The target is an ankyrin repeat protein from Endopterygota.

Target sequence: MEEKKNSSVGLQIEAPSPTPDRMNFDIDLGNLPKPLTIEEKKYLLAVERGDVANVRRMLQKALRTKSVNINCVDSLGRGALTLAIDGENLEMVELLVIMGVETKDALLEAINQEFVEAVELLLEHEELIHKDGELYSWQKVDINTAQYSREITPLILAAHKNNYEIIKLLLDRGATLPQPHLSIQII

Starting nanobody binder, numbered sequentially like the target: QVQLVESGGGLVQAGGSLRLSCTASGRTSSIALMAWFRQAPGKERDRVSAISTRSGLTWYHDSVKGRFTISRDNAKNTVYLQMNSLKPEDTAVYYCAARLSPFDWDEDEYKYWGQGTQVTVSS

The predicted pose of the binder on its target:
């Protein structure tokens, strides 16, 4: 009588019942951590430390071998471009943009830091890659669109910072300042 | 107030190379972007590549990425288009164009154009 523990064999446990994919999908997607690899940690640290030569080498290797996700983010959701803007390192910002790192909210981050040279570089980059018929990111706030609700525009943020140089850069590119009483969303 | 002059076009065999040049003169300090466009017979004009005059950032149309390289020489107010691995479908008139800064949103994006240079790629 040795083991009748658990006859796992005739376990008719499962009819292959239709497990809802959505439950598995939600568990797998929504809340699991996304750990950085060792090389991605080194990459973000080199960016944070301003080691432009090392970051250039790492990016060139990553594009060739695809061994590092150049758009990886730290535990606060900050990617390489955010770290470079926070460090006010223009050479690093330029390198990351040239090498094709996603810009996402970098323009707003540069305005928030009042990093004028990075603001101008990011505006030029968007102008360079812009496709005819699409609005620029600084032109998307229209009172007739749903985008107006919670989103801060570059011009609104520059006005909140009272930064004339950045305001002028944006106005020279056709940004408009919404009427204050029409803007319900203040940060 | 800006004049653009292209050179370097010609006839080349498929797989060959050409280098186009575009020299700007006049009030060049107002130029923000320089670009190469091309137009084949019966087709619309398409942007091939562009470069920012301040930052040096570049852009390439997917059809030429990896084969064409845009560059500039600030001292000469000249941009170049190095065209490698040329194909018959690259046959077109190539135009240099310039975008000024500041620009008015409701103007044409590229205000100044060269006269064009013919590139012909034979099989």
């Amino acid at each position: 009588m040795e083991e009748k523990k658990n006859s796992s064999v005739g376990l008719q446990i499962e009819a292959p019942s239709p497990t809802p994919d959505r439950m598995n999908f939600d568990i797998d997607l929504g809340n699991l951590p996304k750990p950085l690899t060792i090389e991605e940690k080194k990459y973000l640290l080199a960016v944070e430390r301003g080691d432009v030569a090392n970051v250039r080498r790492m990016l060139q290797k990553a594009l060739r071998t695809k061994s590092v996700n150049i758009n990886c983010v730290d535990s606060l959701g900050r990617g390489a471009l955010t770290l470079a803007i926070d460090g006010e390192n223009l050479e690093m910002v330029e390198l990351l943009v040239i090498m094709g790192v996603e810009t996402k909210d970098a323009l707003l981050e540069a305005i928030n830091q009042e990093f004028v040279e990075a603001v101008e570089l990011l505006l030029e980059h968007e102008e360079l890659i812009h496709k005819d018929g699409e609005l620029y990111s600084w032109q998307k706030v229209d009172i007739n669109t749903a985008q107006y609700s919670r989103e801060i525009t570059p011009l609104i943020l520059a006005a909140h910072k009272n930064n004339y140089e950045i305001i002028k850069l944006l106005l020279d590119r056709g940004a408009t300042l919404p009427q204050p009483h029409l803007s319900i969303q203040i940060i | 107030q800006v004049q653009l002059v292209e050179s370097g076009g010609g006839l080349v065999q498929a797989g060959g190379s050409l280098r186009l040049s575009c020299t700007a003169s006049g009030r060049t300090s107002s130029i923000a972007l320089m670009a190469w466009f091309r137009q084949a017979p019966g087709k619309e004009r398409d942007r091939v590549s562009a470069i920012s005059t301040r930052s040096g950032l570049t852009w390439y149309h997917d059809s030429v990425k990896g084969r064409f390289t845009i560059s500039r020489d600030n001292a000469k107010n000249t941009v170049y288009l190095q065209m490698n691995s040329l194909k018959p479908e690259d046959t077109a008139v190539y135009y240099c164009a310039a975008r000024l800064s500041p620009f008015d949103w409701d103007e044409d994006e590229y205000k100044y154009w060269g006269q064009g240079t013919q590139v012909t790629v034979s099989s």

Every structure and every verdict on binding here comes from computation, not from experiment.

The binder's Ser52, in CDR2, hydrogen-bonds to the target's Glu124. Is the Ser52Glu mutant predicted to bind better than, worse than, or the same as the starting design, our first baseline?

Far worse. No reliable binding arrangement emerges. Glutamate probably fails because it swaps a small hydrogen-bond donor for a longer side chain that repels Glu124.

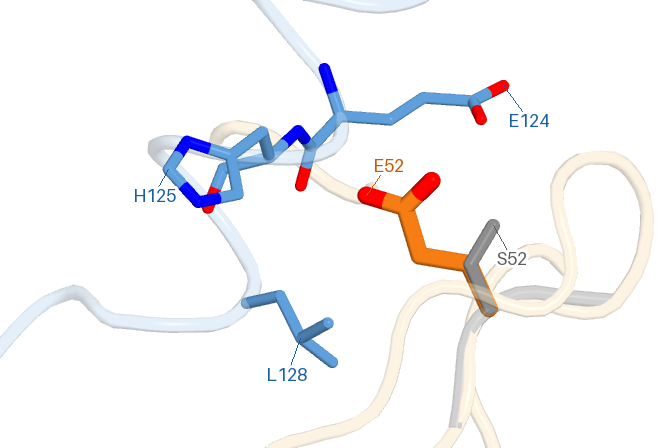
Ser52Glu laid onto the earlier pose near target Glu124, His125 and Leu128, with the old side chain gray, the new one orange and target residues blue. The close-ups each come from a single predicted structure, whose polar contacts are dashed; a bond that most other predictions lack is treated as absent in the text.

The binder's Trp59, also in CDR2, rests against the target's Leu128 and Ile129. How does Trp59Phe change predicted binding?

It erodes binding severely, leaving the binder's position uncertain. The smaller ring may cover too little of these two hydrophobic side chains.

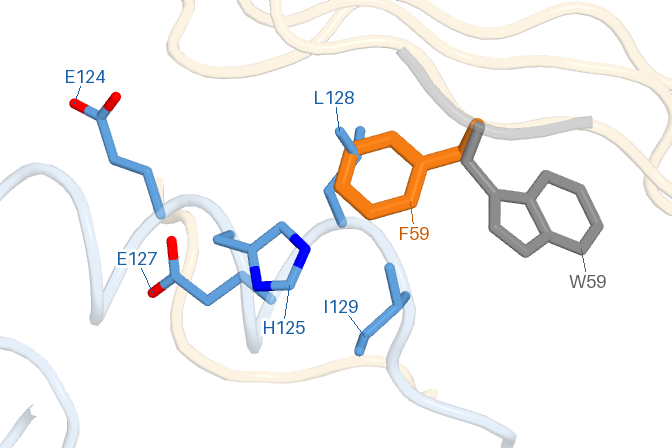
Trp59Phe laid onto the earlier pose near target Leu128 and Ile129.

In CDR3, the binder's Arg99 lies against the target's Glu127, forms a salt bridge with it and hydrogen-bonds to Tyr136. Is Arg99Ile a neutral change for predicted binding?

No, it is highly detrimental, and no convincing complex is modelled. Isoleucine offers neither charge nor a side-chain hydrogen bond, so it likely suits this polar spot poorly.

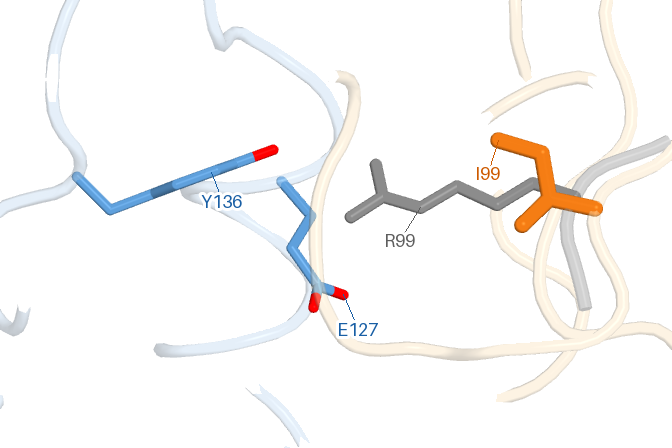
Arg99Ile laid onto the earlier pose near target Glu127 and Tyr136.

The binder's Phe103, in CDR3, only grazes the target's Asp172. Is complex formation predicted to be favored or disfavored by Phe103Ser?

Favored, and this mutant becomes the baseline. Ser103 makes no lasting contact. Elsewhere, the binder's Ser55 gains a backbone hydrogen bond to Glu124 and its Pro102 meets Arg173, while the Arg99 salt bridge and a hydrogen bond from binder Glu109 to Tyr136 disappear. Shedding a bulky, little-used ring may let the loop settle, though the contacts give no clear explanation.

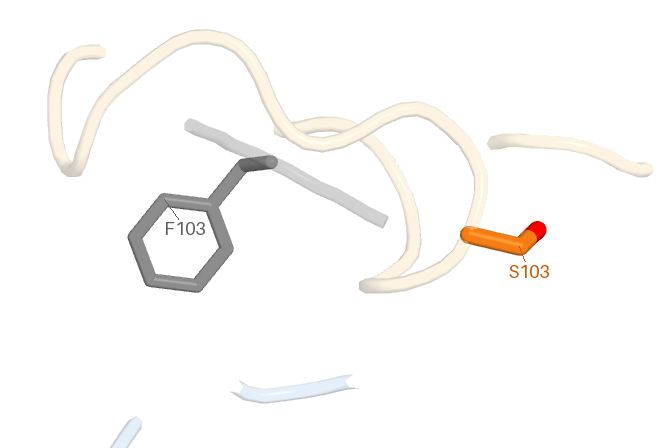
Phe103Ser, with the old binder laid onto the new pose and no target residue close enough to draw.

The binder's Pro102, in CDR3, now sits against the target's Asp172 and Arg173. Does Pro102Asn make predicted binding better, worse or the same?

Worse, with no dependable placement of the binder. In this version of the loop, proline's rigidity or packing may be useful.

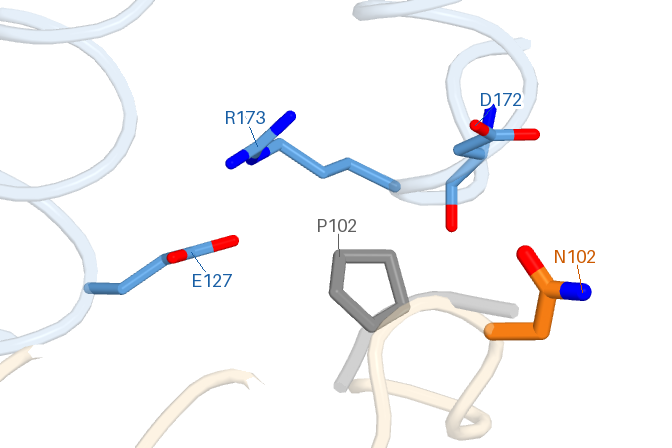
Pro102Asn near target Glu127, Asp172 and Arg173.

The binder's Trp59 still covers the target's Leu128 and Ile129. What does Trp59Met do to predicted binding?

It weakens it greatly, and the complex is poorly defined. Methionine is hydrophobic, but its flexible chain probably cannot stand in for a broad, flat ring.

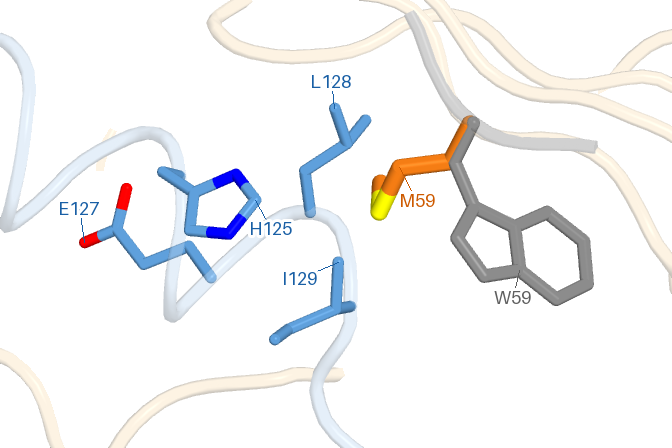
Trp59Met laid onto the earlier pose near target Leu128 and Ile129.

In CDR1, the binder's Leu33 touches the target's Leu128. Is Leu33Val neutral as far as predicted binding goes?

No, it is detrimental, and the fit becomes uncertain. The shorter valine may not reach Leu128 as well.

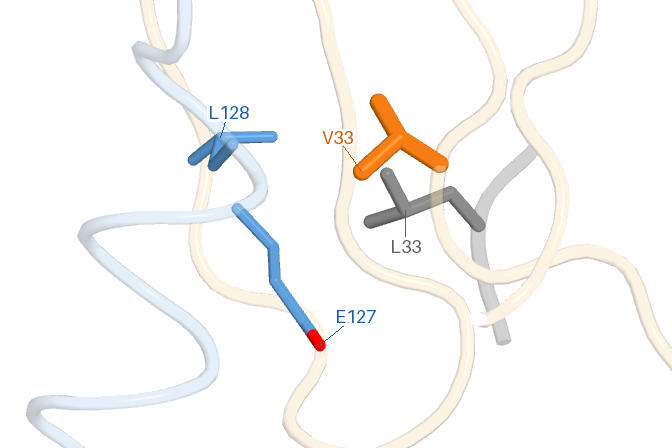
Leu33Val near target Glu127 and Leu128.

In CDR2, the binder's Ser55 hydrogen-bonds to the target's Glu124 through both side chain and backbone, while its Leu57 nestles against Val97, Ile98, Leu121 and His125. Does Ser55Gly + Leu57Ile favor or disfavor the modelled complex?

It strongly disfavors it, yielding no trustworthy arrangement. Glycine removes a hydroxyl and isoleucine branches closer to the backbone. Either could be responsible, and this mutant cannot separate them.

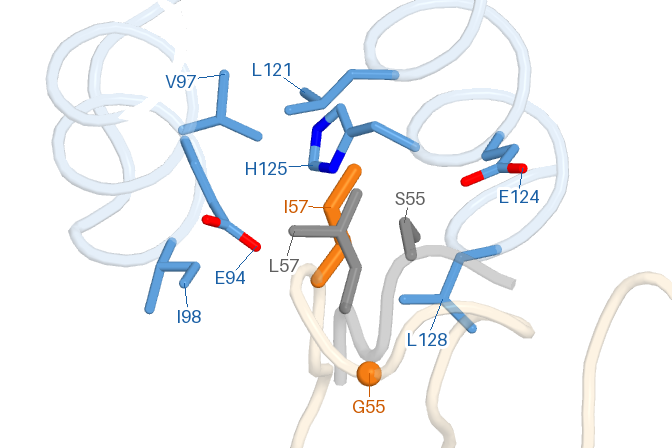
Ser55Gly + Leu57Ile near target Val97, Ile98, Leu121, Glu124 and His125.

Consider the binder's Leu57 alone, on that largely hydrophobic helical patch of the target. Is Leu57Tyr expected to bind better than, worse than, or the same as the baseline?

Far worse. The binder finds no clear resting place, perhaps because a rigid ring with a polar tip is too bulky here.

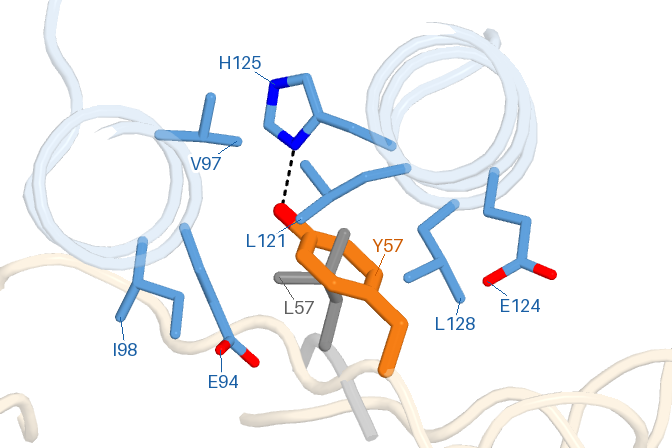
Leu57Tyr near target Val97, Ile98, Leu121 and His125.

The binder's Leu57 keeps those same partners, and its Trp105, in CDR3, leans on the target's Tyr136. How does Leu57Met + Trp105Pro change predicted binding?

It erodes binding, and the binder shifts. Met57 touches Leu121, His125 and Leu128 but no longer Val97 or Ile98, and Pro105 has no stable partner. The binder's Leu33 and Arg99 gain contacts with Glu127, while its Arg54 and the Ser55 backbone lose contacts with Glu124. Lost packing at either replaced position could explain the decline.

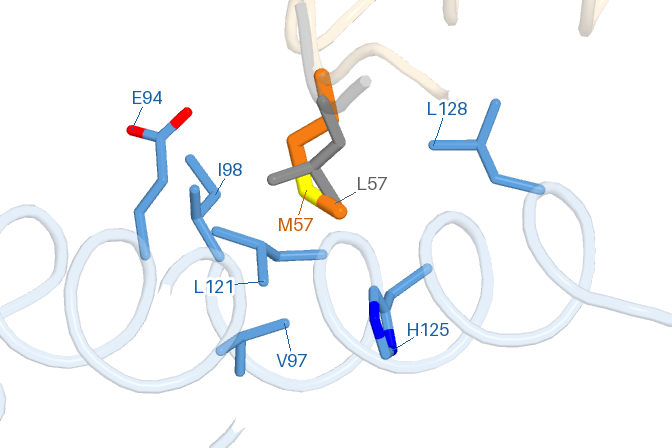
Leu57Met, from Leu57Met + Trp105Pro, near target Val97, Ile98, Leu121, His125 and Leu128.

Again the binder's Leu57 starts against the target's Val97, Ile98, Leu121 and His125. Is Leu57Phe neutral for predicted binding?

No, it is very harmful, and no credible complex results. Since phenylalanine fares like tyrosine, the ring's size or shape is a likelier problem than the hydroxyl.

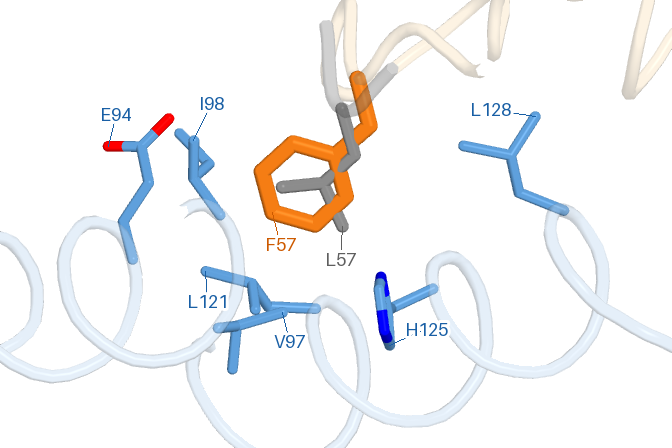
Leu57Phe near target Val97, Ile98, Leu121 and His125.

The binder's Ser55 holds the target's Glu124 by side-chain and backbone hydrogen bonds. Is complex formation predicted to be favored or disfavored by Ser55Tyr?

Strongly favored, making this the new baseline. Tyr55 keeps the backbone bond to Glu124, lies across Glu120, Leu121 and Glu124, and hydrogen-bonds to Glu120 and the backbone of Glu117. The binder's Ser52 gains packing with Glu124 and its Trp105 engages Arg173, although its Arg54 loses touch with Glu124 and its Leu57 with Val97. Tyrosine probably succeeds by covering more of the helix while still offering a hydroxyl to its acidic surface.

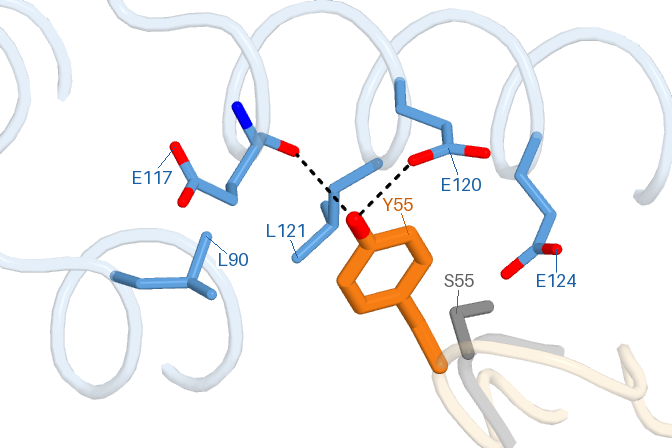
Ser55Tyr near target Glu117, Glu120, Leu121 and Glu124.

The binder's Tyr55 now spans that helix from Glu117 to Glu124, and its Pro102 touches the target's Arg173. Is Tyr55Ser + Pro102Ala predicted to be better, worse or the same?

Far worse, with the binder's placement in doubt. Undoing the tyrosine could account for this, given the previous mutant, so alanine's own effect is unknown.

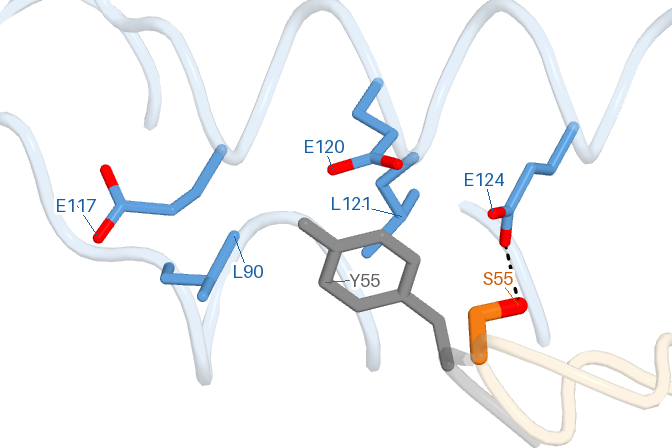
Tyr55Ser, from Tyr55Ser + Pro102Ala, near target Glu117, Glu120, Leu121 and Glu124.

With Tyr55 in place, the binder's Trp59 still meets the target's Leu128 and Ile129. How does Trp59Phe affect predicted binding on this baseline?

It erodes binding sharply, with no settled arrangement. The added contacts at position 55 apparently cannot make up for a smaller ring at 59.

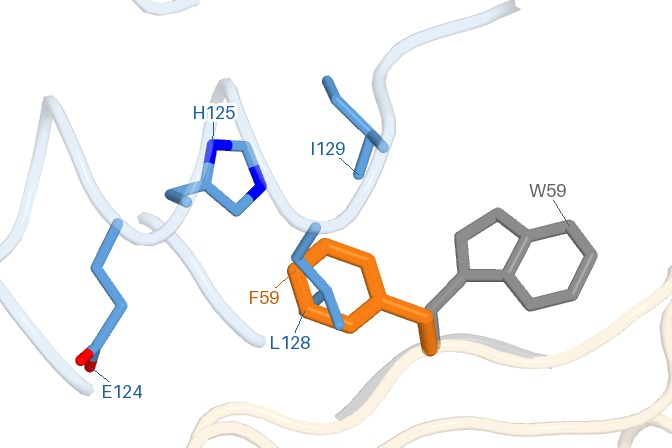
Trp59Phe laid onto the earlier pose near target His125, Leu128 and Ile129.

In CDR2, the binder's Thr58 just brushes the target's Leu128, while its Trp59 rests on Leu128 and Ile129. Is Thr58Leu + Trp59Met a neutral change for predicted binding?

No, it is highly detrimental, and the complex is unresolved. Trp59Met alone did similar damage earlier, so it is the likelier cause, and leucine at 58 offers no rescue.

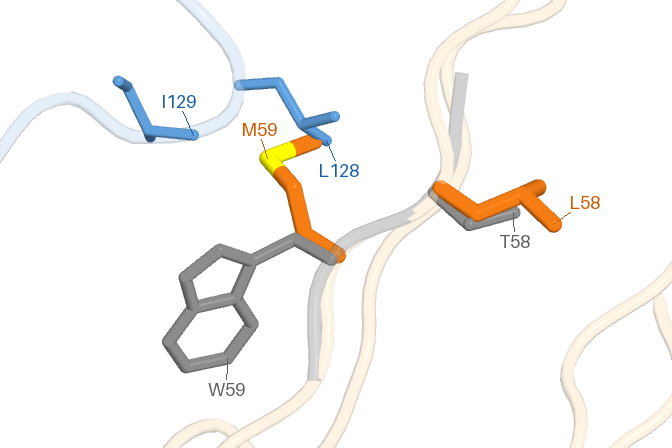
Thr58Leu + Trp59Met laid onto the earlier pose near target Leu128 and Ile129.

The binder's Pro102 touches the target's Arg173. Its Trp105 contacts Glu127, Tyr136, Trp138 and Arg173, and hydrogen-bonds to the Arg173 backbone. Does Pro102Asn + Trp105Lys favor or disfavor the modelled complex?

It favors it, and the pair joins the baseline. Asn102 only skims Asp172, and Lys105 skims Asp172 and Gly174. The binder's Gly56 gains a backbone hydrogen bond to Glu94, while its Ser52 and Arg54 lose some packing and Tyr55 loses its backbone bond to Glu124.

These contacts do not explain the gain, though a positive charge may suit the acidic surroundings. Pro102Asn alone was harmful on an earlier baseline, but Trp105Lys is untested alone, so neither can take the credit.

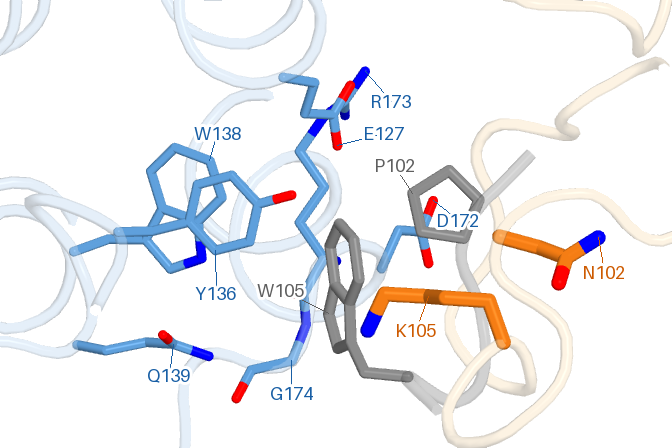
Pro102Asn + Trp105Lys near target Glu127, Tyr136, Trp138, Asp172, Arg173 and Gly174.

The binder's Asp108, in CDR3, has no consistent contact with the target. Is Asp108Ser predicted to bind better, worse or the same?

About the same, so the baseline keeps Asp108. Ser108 also stays clear of the target, which likely explains the indifference. The binder's Tyr55 loses its bond to the Glu117 backbone, while its Glu109 no longer sits near the like-charged Asp132.

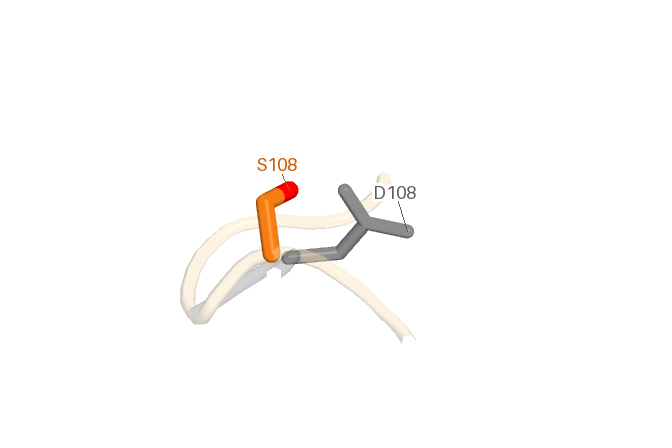
Asp108Ser, with no target residue close enough to draw.

With CDR3 now altered, the binder's Trp59 remains against the target's Leu128 and Ile129. What does Trp59Phe do to predicted binding here?

It erodes binding badly. The binder shifts, Phe59 reaches Leu128 but not Ile129, and the hydrogen bond from binder Gly56 to Glu94 is lost. This supports the idea that tryptophan's width is needed to span both hydrophobic residues.

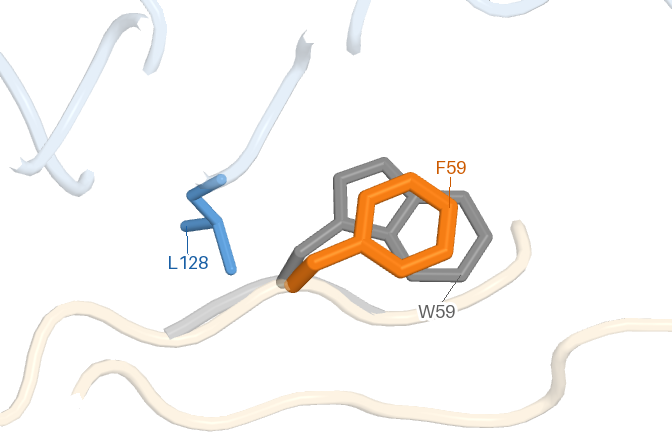
Trp59Phe near target Leu128, with the old binder laid onto the new pose.

The best design overall carries Ser55Tyr + Pro102Asn + Phe103Ser + Trp105Lys. It is predicted to bind far better than the starting design, with moderate confidence in the modelled interface.

Final sequence: QVQLVESGGGLVQAGGSLRLSCTASGRTSSIALMAWFRQAPGKERDRVSAISTRYGLTWYHDSVKGRFTISRDNAKNTVYLQMNSLKPEDTAVYYCAARLSNSDKDEDEYKYWGQGTQVTVSS

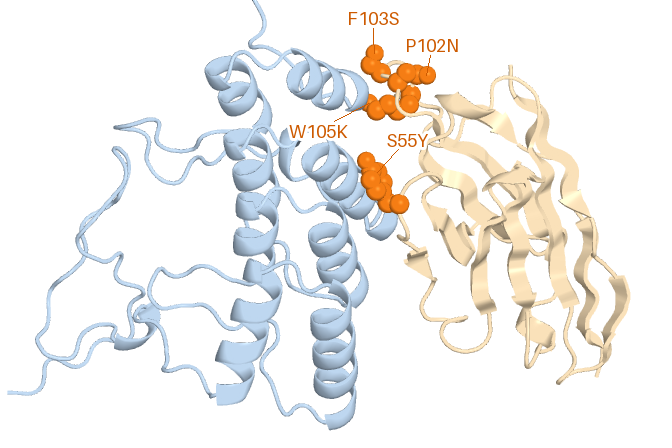
The whole final complex, with the target pale blue, the binder pale orange and side chains that differ from the start as orange spheres.

Against this target, the predictions favor a binder that covers the hydrophobic helical surface and meets the surrounding glutamates with hydrogen-bond donors or positive charges. On the hydrophobic side, they favor binder Trp59 over target Leu128 and Ile129, Leu57 against Leu121 and His125, and Leu33 against Glu127 and Leu128. On the polar side, they favor binder Tyr55 along Glu117 to Glu124, the small Ser52 at Glu124, and Arg99 at Glu127. The binder's Arg54 salt bridge to Glu120 and Arg47 hydrogen bond to the Leu128 backbone also feature, though neither residue was varied.

CDR3 appears more adaptable beyond Arg99. The predictions favor serine at 103, whose backbone ends up hydrogen-bonded to that of target Asp172, and Asn102 together with Lys105, while aspartate and serine serve equally at 108. They disfavor an acidic side chain at 52, aromatic rings at 57, isoleucine at 99, and smaller side chains at 33 or 59.